The starting design is a 119-residue nanobody (VHH) modelled against a PemK-like, MazF-like toxin of a type II toxin-antitoxin system from Acetobacteraceae. It sits with CDR2 over a largely hydrophobic patch and CDR3 alongside a stretch near the toxin's C terminus. All structures and binding effects described here are predicted by computation, and none was measured in a laboratory.

Target sequence: MRAVFEPGTVLHYPYLWHWQDAQGETEGRKDRPVAVAVLFVGRDGQDYVLLLPLTTQKPAEGRQAIEIPATEKPRAALDQNRSQWLMLDEYNLDPVKGSYYLRQSAVTGQFSKAFMQTVLEQFRSLFPQARRVARHP

Starting design: QVQLVESGGGMVQPGGSLRLSCAASGFTISDYDMSWVRRAPGKGPEWVSYIYNINDLIVYADSVKGRFTISRDNAKNTLYLQMNSLKPEDTALYYCARHNKGGGPSAYWGQGTQVTVSS

Predicted complex (target, then binder):
Amino acid sequence: MRAVFEPGTVLHYPYLWHWQDAQGETEGRKDRPVAVAVLFVGRDGQDYVLLLPLTTQKPAEGRQAIEIPATEKPRAALDQNRSQWLMLDEYNLDPVKGSYYLRQSAVTGQFSKAFMQTVLEQFRSLFPQARRVARHP
Amino acid sequence: QVQLVESGGGMVQPGGSLRLSCAASGFTISDYDMSWVRRAPGKGPEWVSYIYNINDLIVYADSVKGRFTISRDNAKNTLYLQMNSLKPEDTALYYCARHNKGGGPSAYWGQGTQVTVSS
Repeated sequence: MRAVFEPGTVLHYPYLWHWQDAQGETEGRKDRPVAVAVLFVGRDGQDYVLLLPLTTQKPAEGRQAIEIPATEKPRAALDQNRSQWLMLDEYNLDPVKGSYYLRQSAVTGQFSKAFMQTVLEQFRSLFPQARRVARHP
Repeated sequence: QVQLVESGGGMVQPGGSLRLSCAASGFTISDYDMSWVRRAPGKGPEWVSYIYNINDLIVYADSVKGRFTISRDNAKNTLYLQMNSLKPEDTALYYCARHNKGGGPSAYWGQGTQVTVSS
């Protein structure tokens, strides 16, 4: 069995959008699917995950996203009858150990390694410009 | 009056080493995410390394991982990039960048320091 929070892991998470954080909100309004993009090993002995949100709302012009292929939706337990996008221009950053929000029991699936390679190739070029929300400062 | 002043560039042979410095003024370096970005001749900007203000969590571009080390000295308010095993493709103008507290595009960078690696 793979580590629970490997890249490509999909889970329900109370994701906090950048615009919500900018308005002073500290809790997500609802759980939504997110994907683990990166697992960091921190110098403080704590691992962190970089979480990208999924949405069924077509991204506005200028937003950076990748549409999830139909073939990936069963792997991630996503609704095959709806278009969905993985946003690449913002993320939540959360420690793995001791996180109030990050729950192993909320994992629903895993994107294929091939799809995640595509995601990460695009995300790497966008990463320094992506907005981040730290869930446990 | 945020200022970032890069230094430490120069000419070096392949396999050599350089240490870049970025002296910051007008803000406390530990309060912000910081990065090194480079611009090679005829190419757009390429990020090299990123250091979070959270416990110095660090990310490197794949092309430099294992060869470059970002660090900061909070007492001197200075960011560093130790570059080892330099290759000709590392030739670029290197910039230090400060990101906003929510991340995202950097609003401040210096004039850059030139690194030239020639065989």

Numbering is sequential along each chain and follows no antibody scheme. In CDR2, Y50, Y52, L57 and V59 together cover target F40, Y48, L93, F127 and P128, while N55 hydrogen bonds to target D44 and Y48. In CDR3, G102 and G104 pair backbone to backbone with target R132 and A130. Salt bridges link binder D33 to target R132 and binder D62 to target R124. Each round edits the baseline, meaning the best design so far, and is compared with it.

Round 1 tests D33L in CDR1, which scores far below the baseline. The aspartate forms a salt bridge with target R132, whereas the leucine variant cannot be placed reliably on the target. Leucine is similar in size but uncharged, so the likely cost is leaving the arginine without its acidic partner. D33 stays.

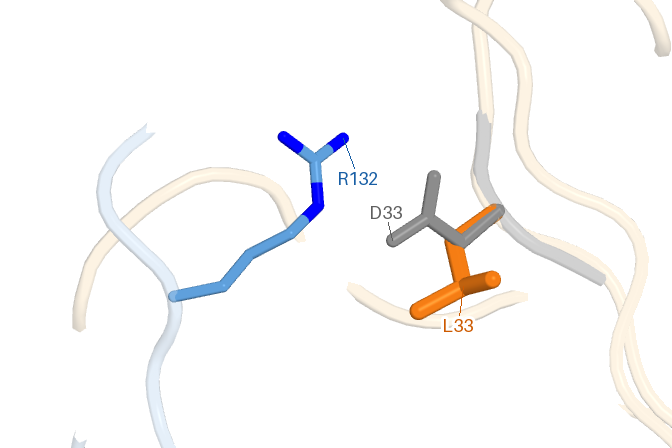
D33L beside target R132, overlaid on the earlier pose, with the old side chain gray, the new one orange and the target residue blue. Throughout, dashed lines are the polar contacts of just the one model drawn; only those that persist from model to model count as bonds in the text.

Round 2 makes the CDR2 edit N53F, and the modelled interaction gets stronger. The asparagine hydrogen bonds to target R132. The phenylalanine instead lies against that arginine and target L93, and its backbone hydrogen bonds to target R43. The pose also shifts: binder S30 and I54 gain backbone hydrogen bonds to R43, and I54 settles onto target F40, while binder W47, Y52 and L57 lose their packing with target F127, L93 and F40, respectively. An aromatic ring suits both a leucine and the flat face of an arginine, although the rearrangement may contribute as well. N53F is carried forward.

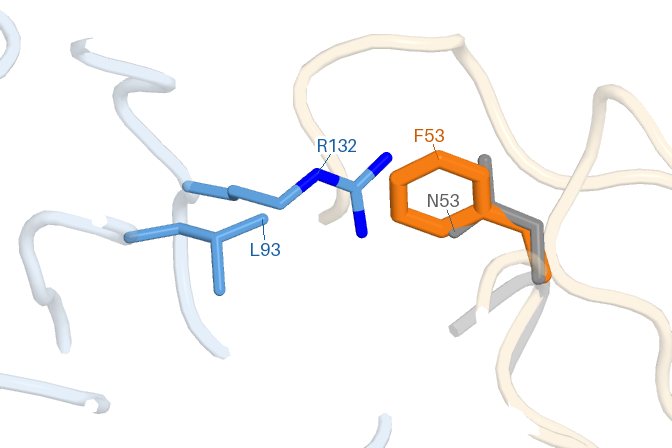
N53F with target L93 and R132, the old binder superimposed on the new pose.

In round 3, N55T in CDR2 underperforms by a wide margin in silico. N55 now rests against target F40, and with threonine there the model finds no dependable binding arrangement. Threonine branches right next to the backbone, which may crowd this part of the loop or alter its shape. The edit is dropped.

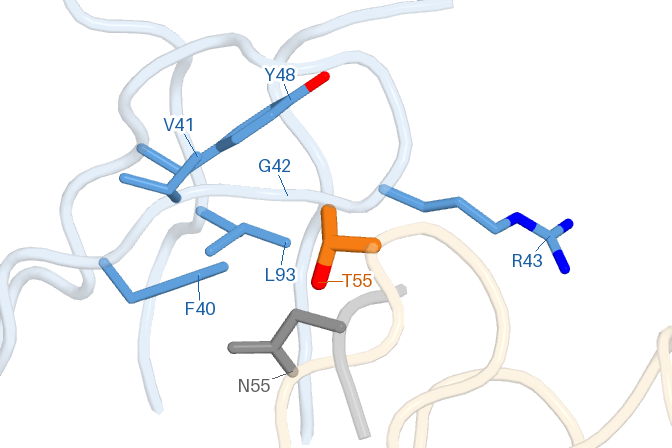
N55T among target F40, V41, G42, R43, Y48 and L93.

Round 4 introduces G104A in CDR3, and the variant scores far below the baseline. The glycine makes a main-chain hydrogen bond with target A130, but adding a single methyl group leaves the whole pose uncertain. The position may have no room for a side chain, or it may need backbone angles that only glycine adopts easily. G104 is kept.

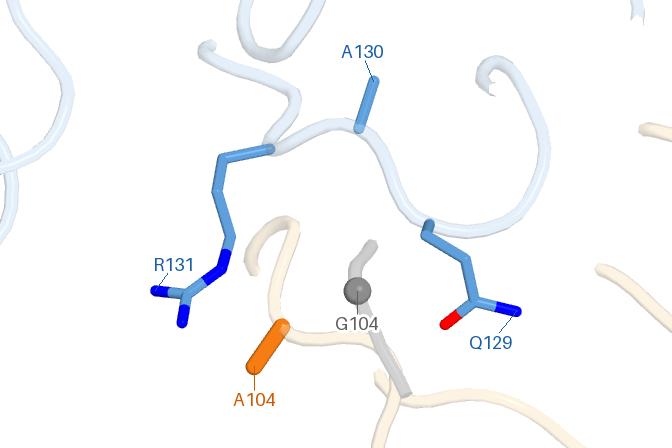
G104A next to target Q129, A130 and R131.

With G104F in round 5, the modelled interaction gets much weaker. A phenyl ring could in principle repay a disturbed backbone bond to target A130 with new packing, but no credible pose emerges. The baseline is unchanged.

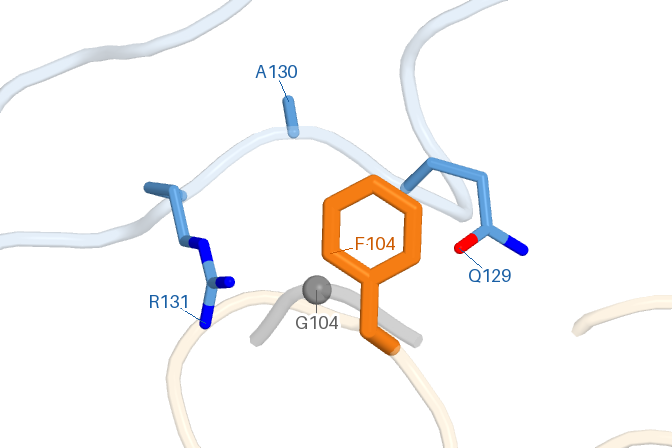
G104F placed on the earlier pose, with target Q129, A130 and R131.

Round 6 tests S30T in CDR1, which scores about level with the baseline. Both residues hydrogen bond to target R43 through their backbone, and threonine also leans against the arginine. The shared bond does not depend on the side chain, and the added contact appears to be worth little. S30 remains.

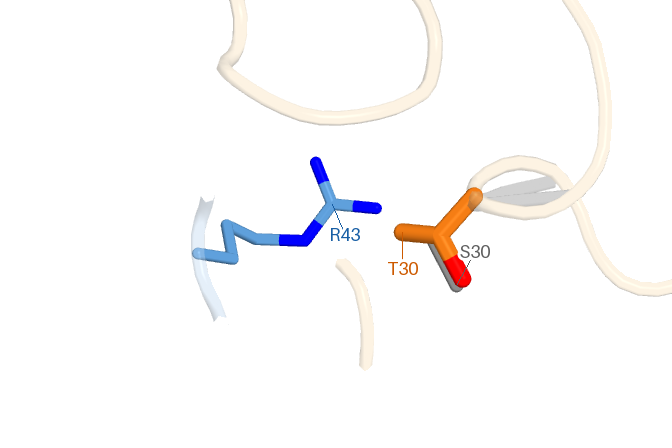
S30T beside target R43.

G104L, in round 7, underperforms heavily in silico. In place of the glycine's backbone pairing with target A130, there is no well-defined complex. Small, aromatic and aliphatic replacements all fare alike, which suggests a need for glycine itself, and the baseline keeps it.

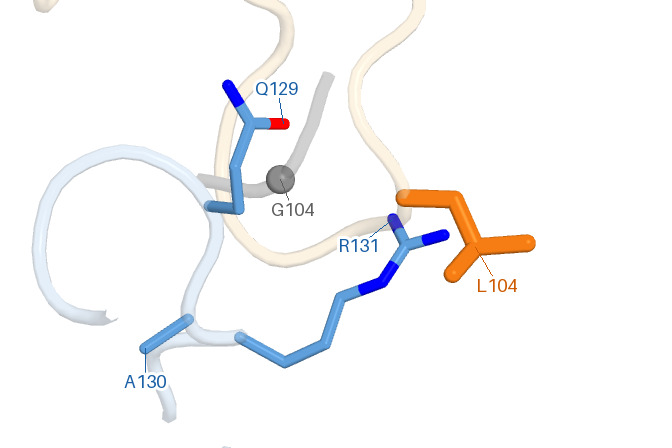
G104L overlaid on the earlier pose, near target Q129, A130 and R131.

Round 8 makes the edit Y50D in CDR2, and the modelled interaction becomes far weaker. The tyrosine packs against target F127 and P128, both natural partners for an aromatic ring. Aspartate removes that ring and brings a charge to a nonpolar surface, which probably explains why the variant has no reliable placement. Y50 is retained.

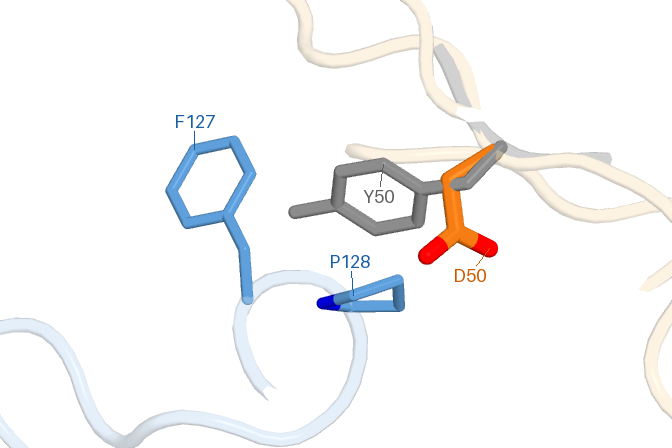
Y50D set on the earlier pose, with target F127 and P128.

In round 9, the CDR3 edit H99S scores far below the baseline. The histidine only grazes target P128, yet the serine variant fails to settle into a convincing pose. So slight a contact does not explain so large a loss, though a role in supporting the base of CDR3 is possible. H99 stays.

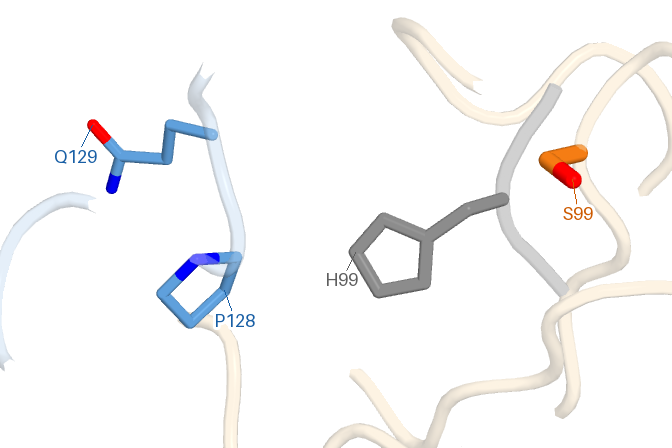
H99S near target P128 and Q129.

Round 10 tests G103D, also in CDR3, and it underperforms sharply in silico. The glycine lightly brushes target A130, R131 and R132, and the aspartate variant has no trustworthy pose. An acid might seem well matched to the nearby arginines, but this residue lies between the glycines that pair with the target backbone, where fit may matter more than charge. The edit is discarded.

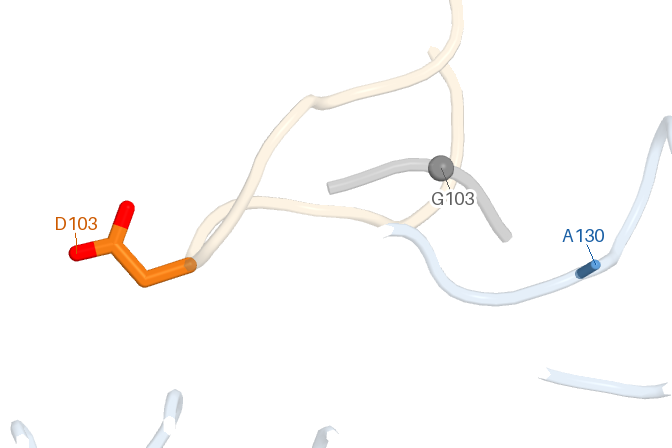
G103D superimposed on the earlier pose, with target A130.

Under G103F in round 11, the modelled interaction weakens greatly. The glycine's light contact with target A130 to R132 again gives way to an unresolved complex. Since a charged and an aromatic residue behave alike, crowding or lost backbone freedom is the likelier cause. G103 is kept.

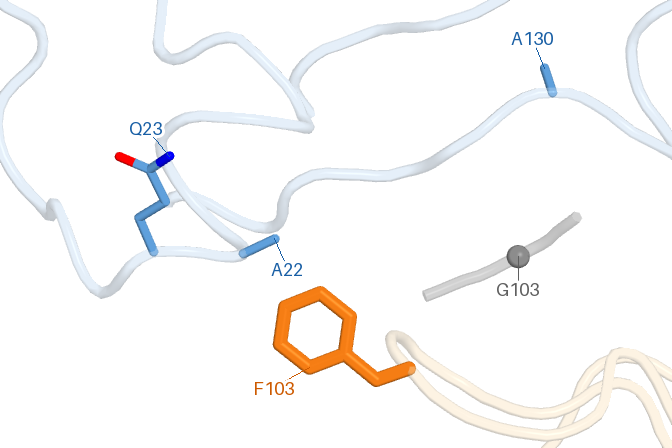
G103F laid over the earlier pose, with target A22, Q23 and A130.

Round 12 introduces N55D, which scores far below the baseline. The asparagine sits against target F40, while the aspartate variant cannot be positioned with confidence. The two residues have almost the same shape, so the probable difficulty is a negative charge held against an aromatic, partly sheltered surface. The baseline stands.

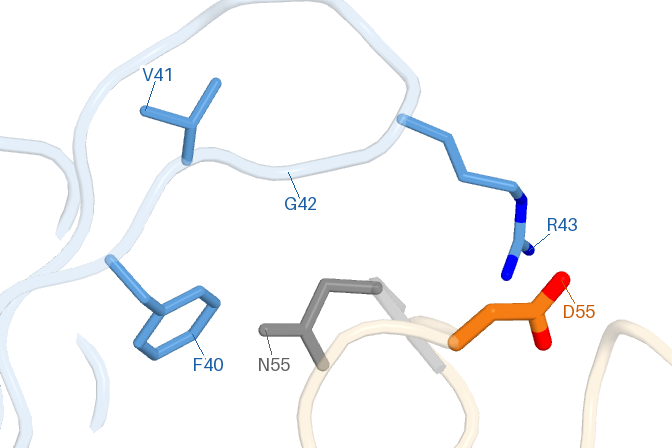
N55D on the earlier pose, beside target F40, V41, G42 and R43.

Round 13 introduces N55S, which outperforms the baseline by a wide margin in silico. Serine keeps the contact that asparagine makes with target F40, and binder L57 regains its packing on the same ring. A smaller residue may let CDR2 seat more closely. That reading fits the other edits here, since serine has neither the branch of threonine nor the charge of aspartate. N55S joins N53F in the baseline.

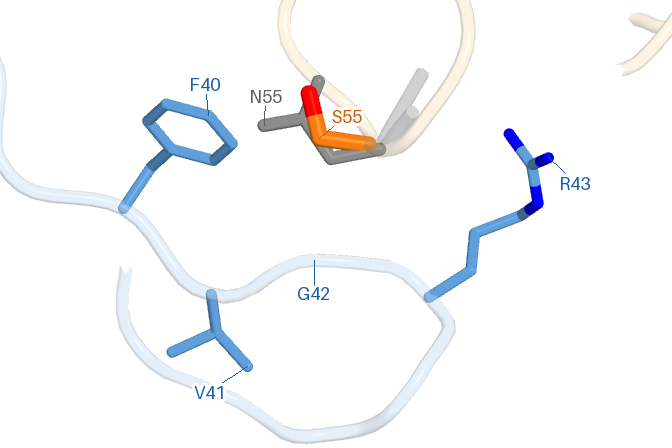
N55S beside target F40, V41, G42 and R43.

In round 14, S106P in CDR3 scores above the baseline. Neither serine nor proline makes lasting contact with the target, so the contacts do not account for the gain. Proline restricts the backbone and might steady the glycine-rich loop that precedes it. The edit is carried forward.

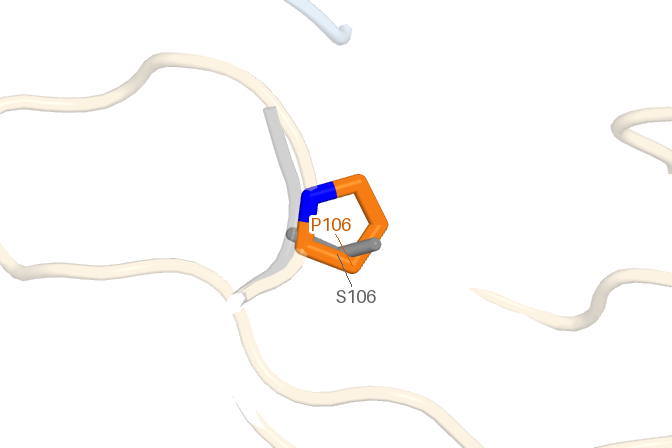
S106P, with no target residue close enough to be drawn.

Round 15 makes the CDR1 edit I29F, and the modelled interaction strengthens. Position 29 has no persistent contact with the target before or after. Elsewhere, however, the backbone of binder S55 gains a hydrogen bond to target R43, and framework R72 comes to lie against that same residue. Phenylalanine is common at this position in antibody domains, where it packs inward beneath CDR1, so it may act by adjusting the neighbouring loops. I29F enters the baseline.

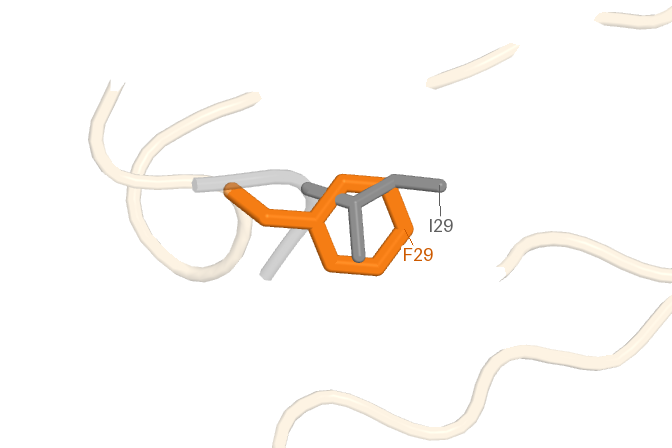
I29F, with no target residue near enough to appear.

Y52F in CDR2, tested in round 16, leaves the modelled interaction essentially unchanged. The tyrosine packs against target F40, Y91, F127 and R132 and hydrogen bonds to Y91. Phenylalanine loses touch with Y91, keeps the other packing and adds a backbone hydrogen bond to target R43. Either the ring does most of the work or the new bond offsets the loss. Y52 is retained.

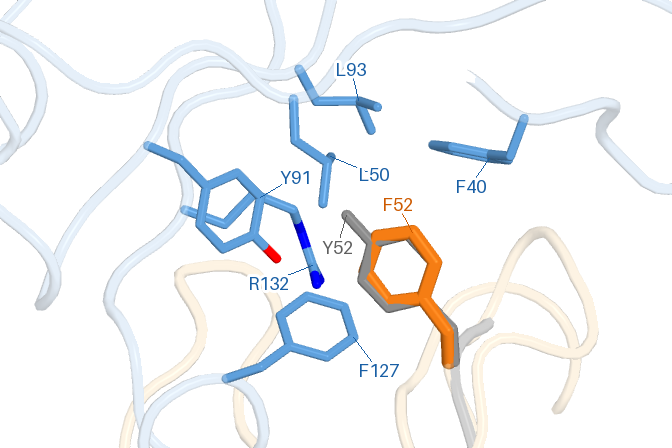
Y52F among target F40, L50, Y91, L93, F127 and R132.

The best design overall is the baseline set in round 15, I29F/N53F/N55S/S106P. It scores far above the starting design, and its interface is predicted with confidence.

Final design: QVQLVESGGGMVQPGGSLRLSCAASGFTFSDYDMSWVRRAPGKGPEWVSYIYFISDLIVYADSVKGRFTISRDNAKNTLYLQMNSLKPEDTALYYCARHNKGGGPPAYWGQGTQVTVSS

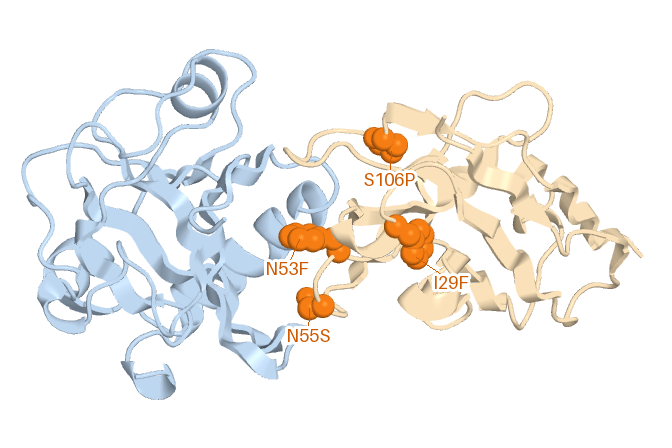
The whole final complex, with the target pale blue, the binder pale orange and the side chains that differ from the start as orange spheres.

Against this target, the predictions favor a CDR2 that presents aromatic and aliphatic side chains to the hydrophobic patch. Binder Y50 covers target F127 and P128, either tyrosine or phenylalanine at position 52 reaches target F40 and F127, and F53 lies on target L93 and R132. Binder I54 and L57, which no round varies, add packing around target F40. Between them, position 55 does best with small, neutral, unbranched serine.

Around that patch, the modelled interface relies on polar contacts. Target R132 is best met by an acid at binder position 33, while target R43 takes hydrogen bonds from the CDR2 backbone and a salt bridge from binder D56. CDR3 pairs its main chain with target Q129, A130 and R132, and the predictions favor keeping glycine at binder positions 103 and 104 and histidine at 99. They also favor binder F29 and P106, presumably for their effect on loop shape. The changes they weigh against are a side chain at 103 or 104, an acid at 50 or 55, a branched residue at 55, shrinking H99 to serine, and trading the charge of D33 for a hydrophobic group.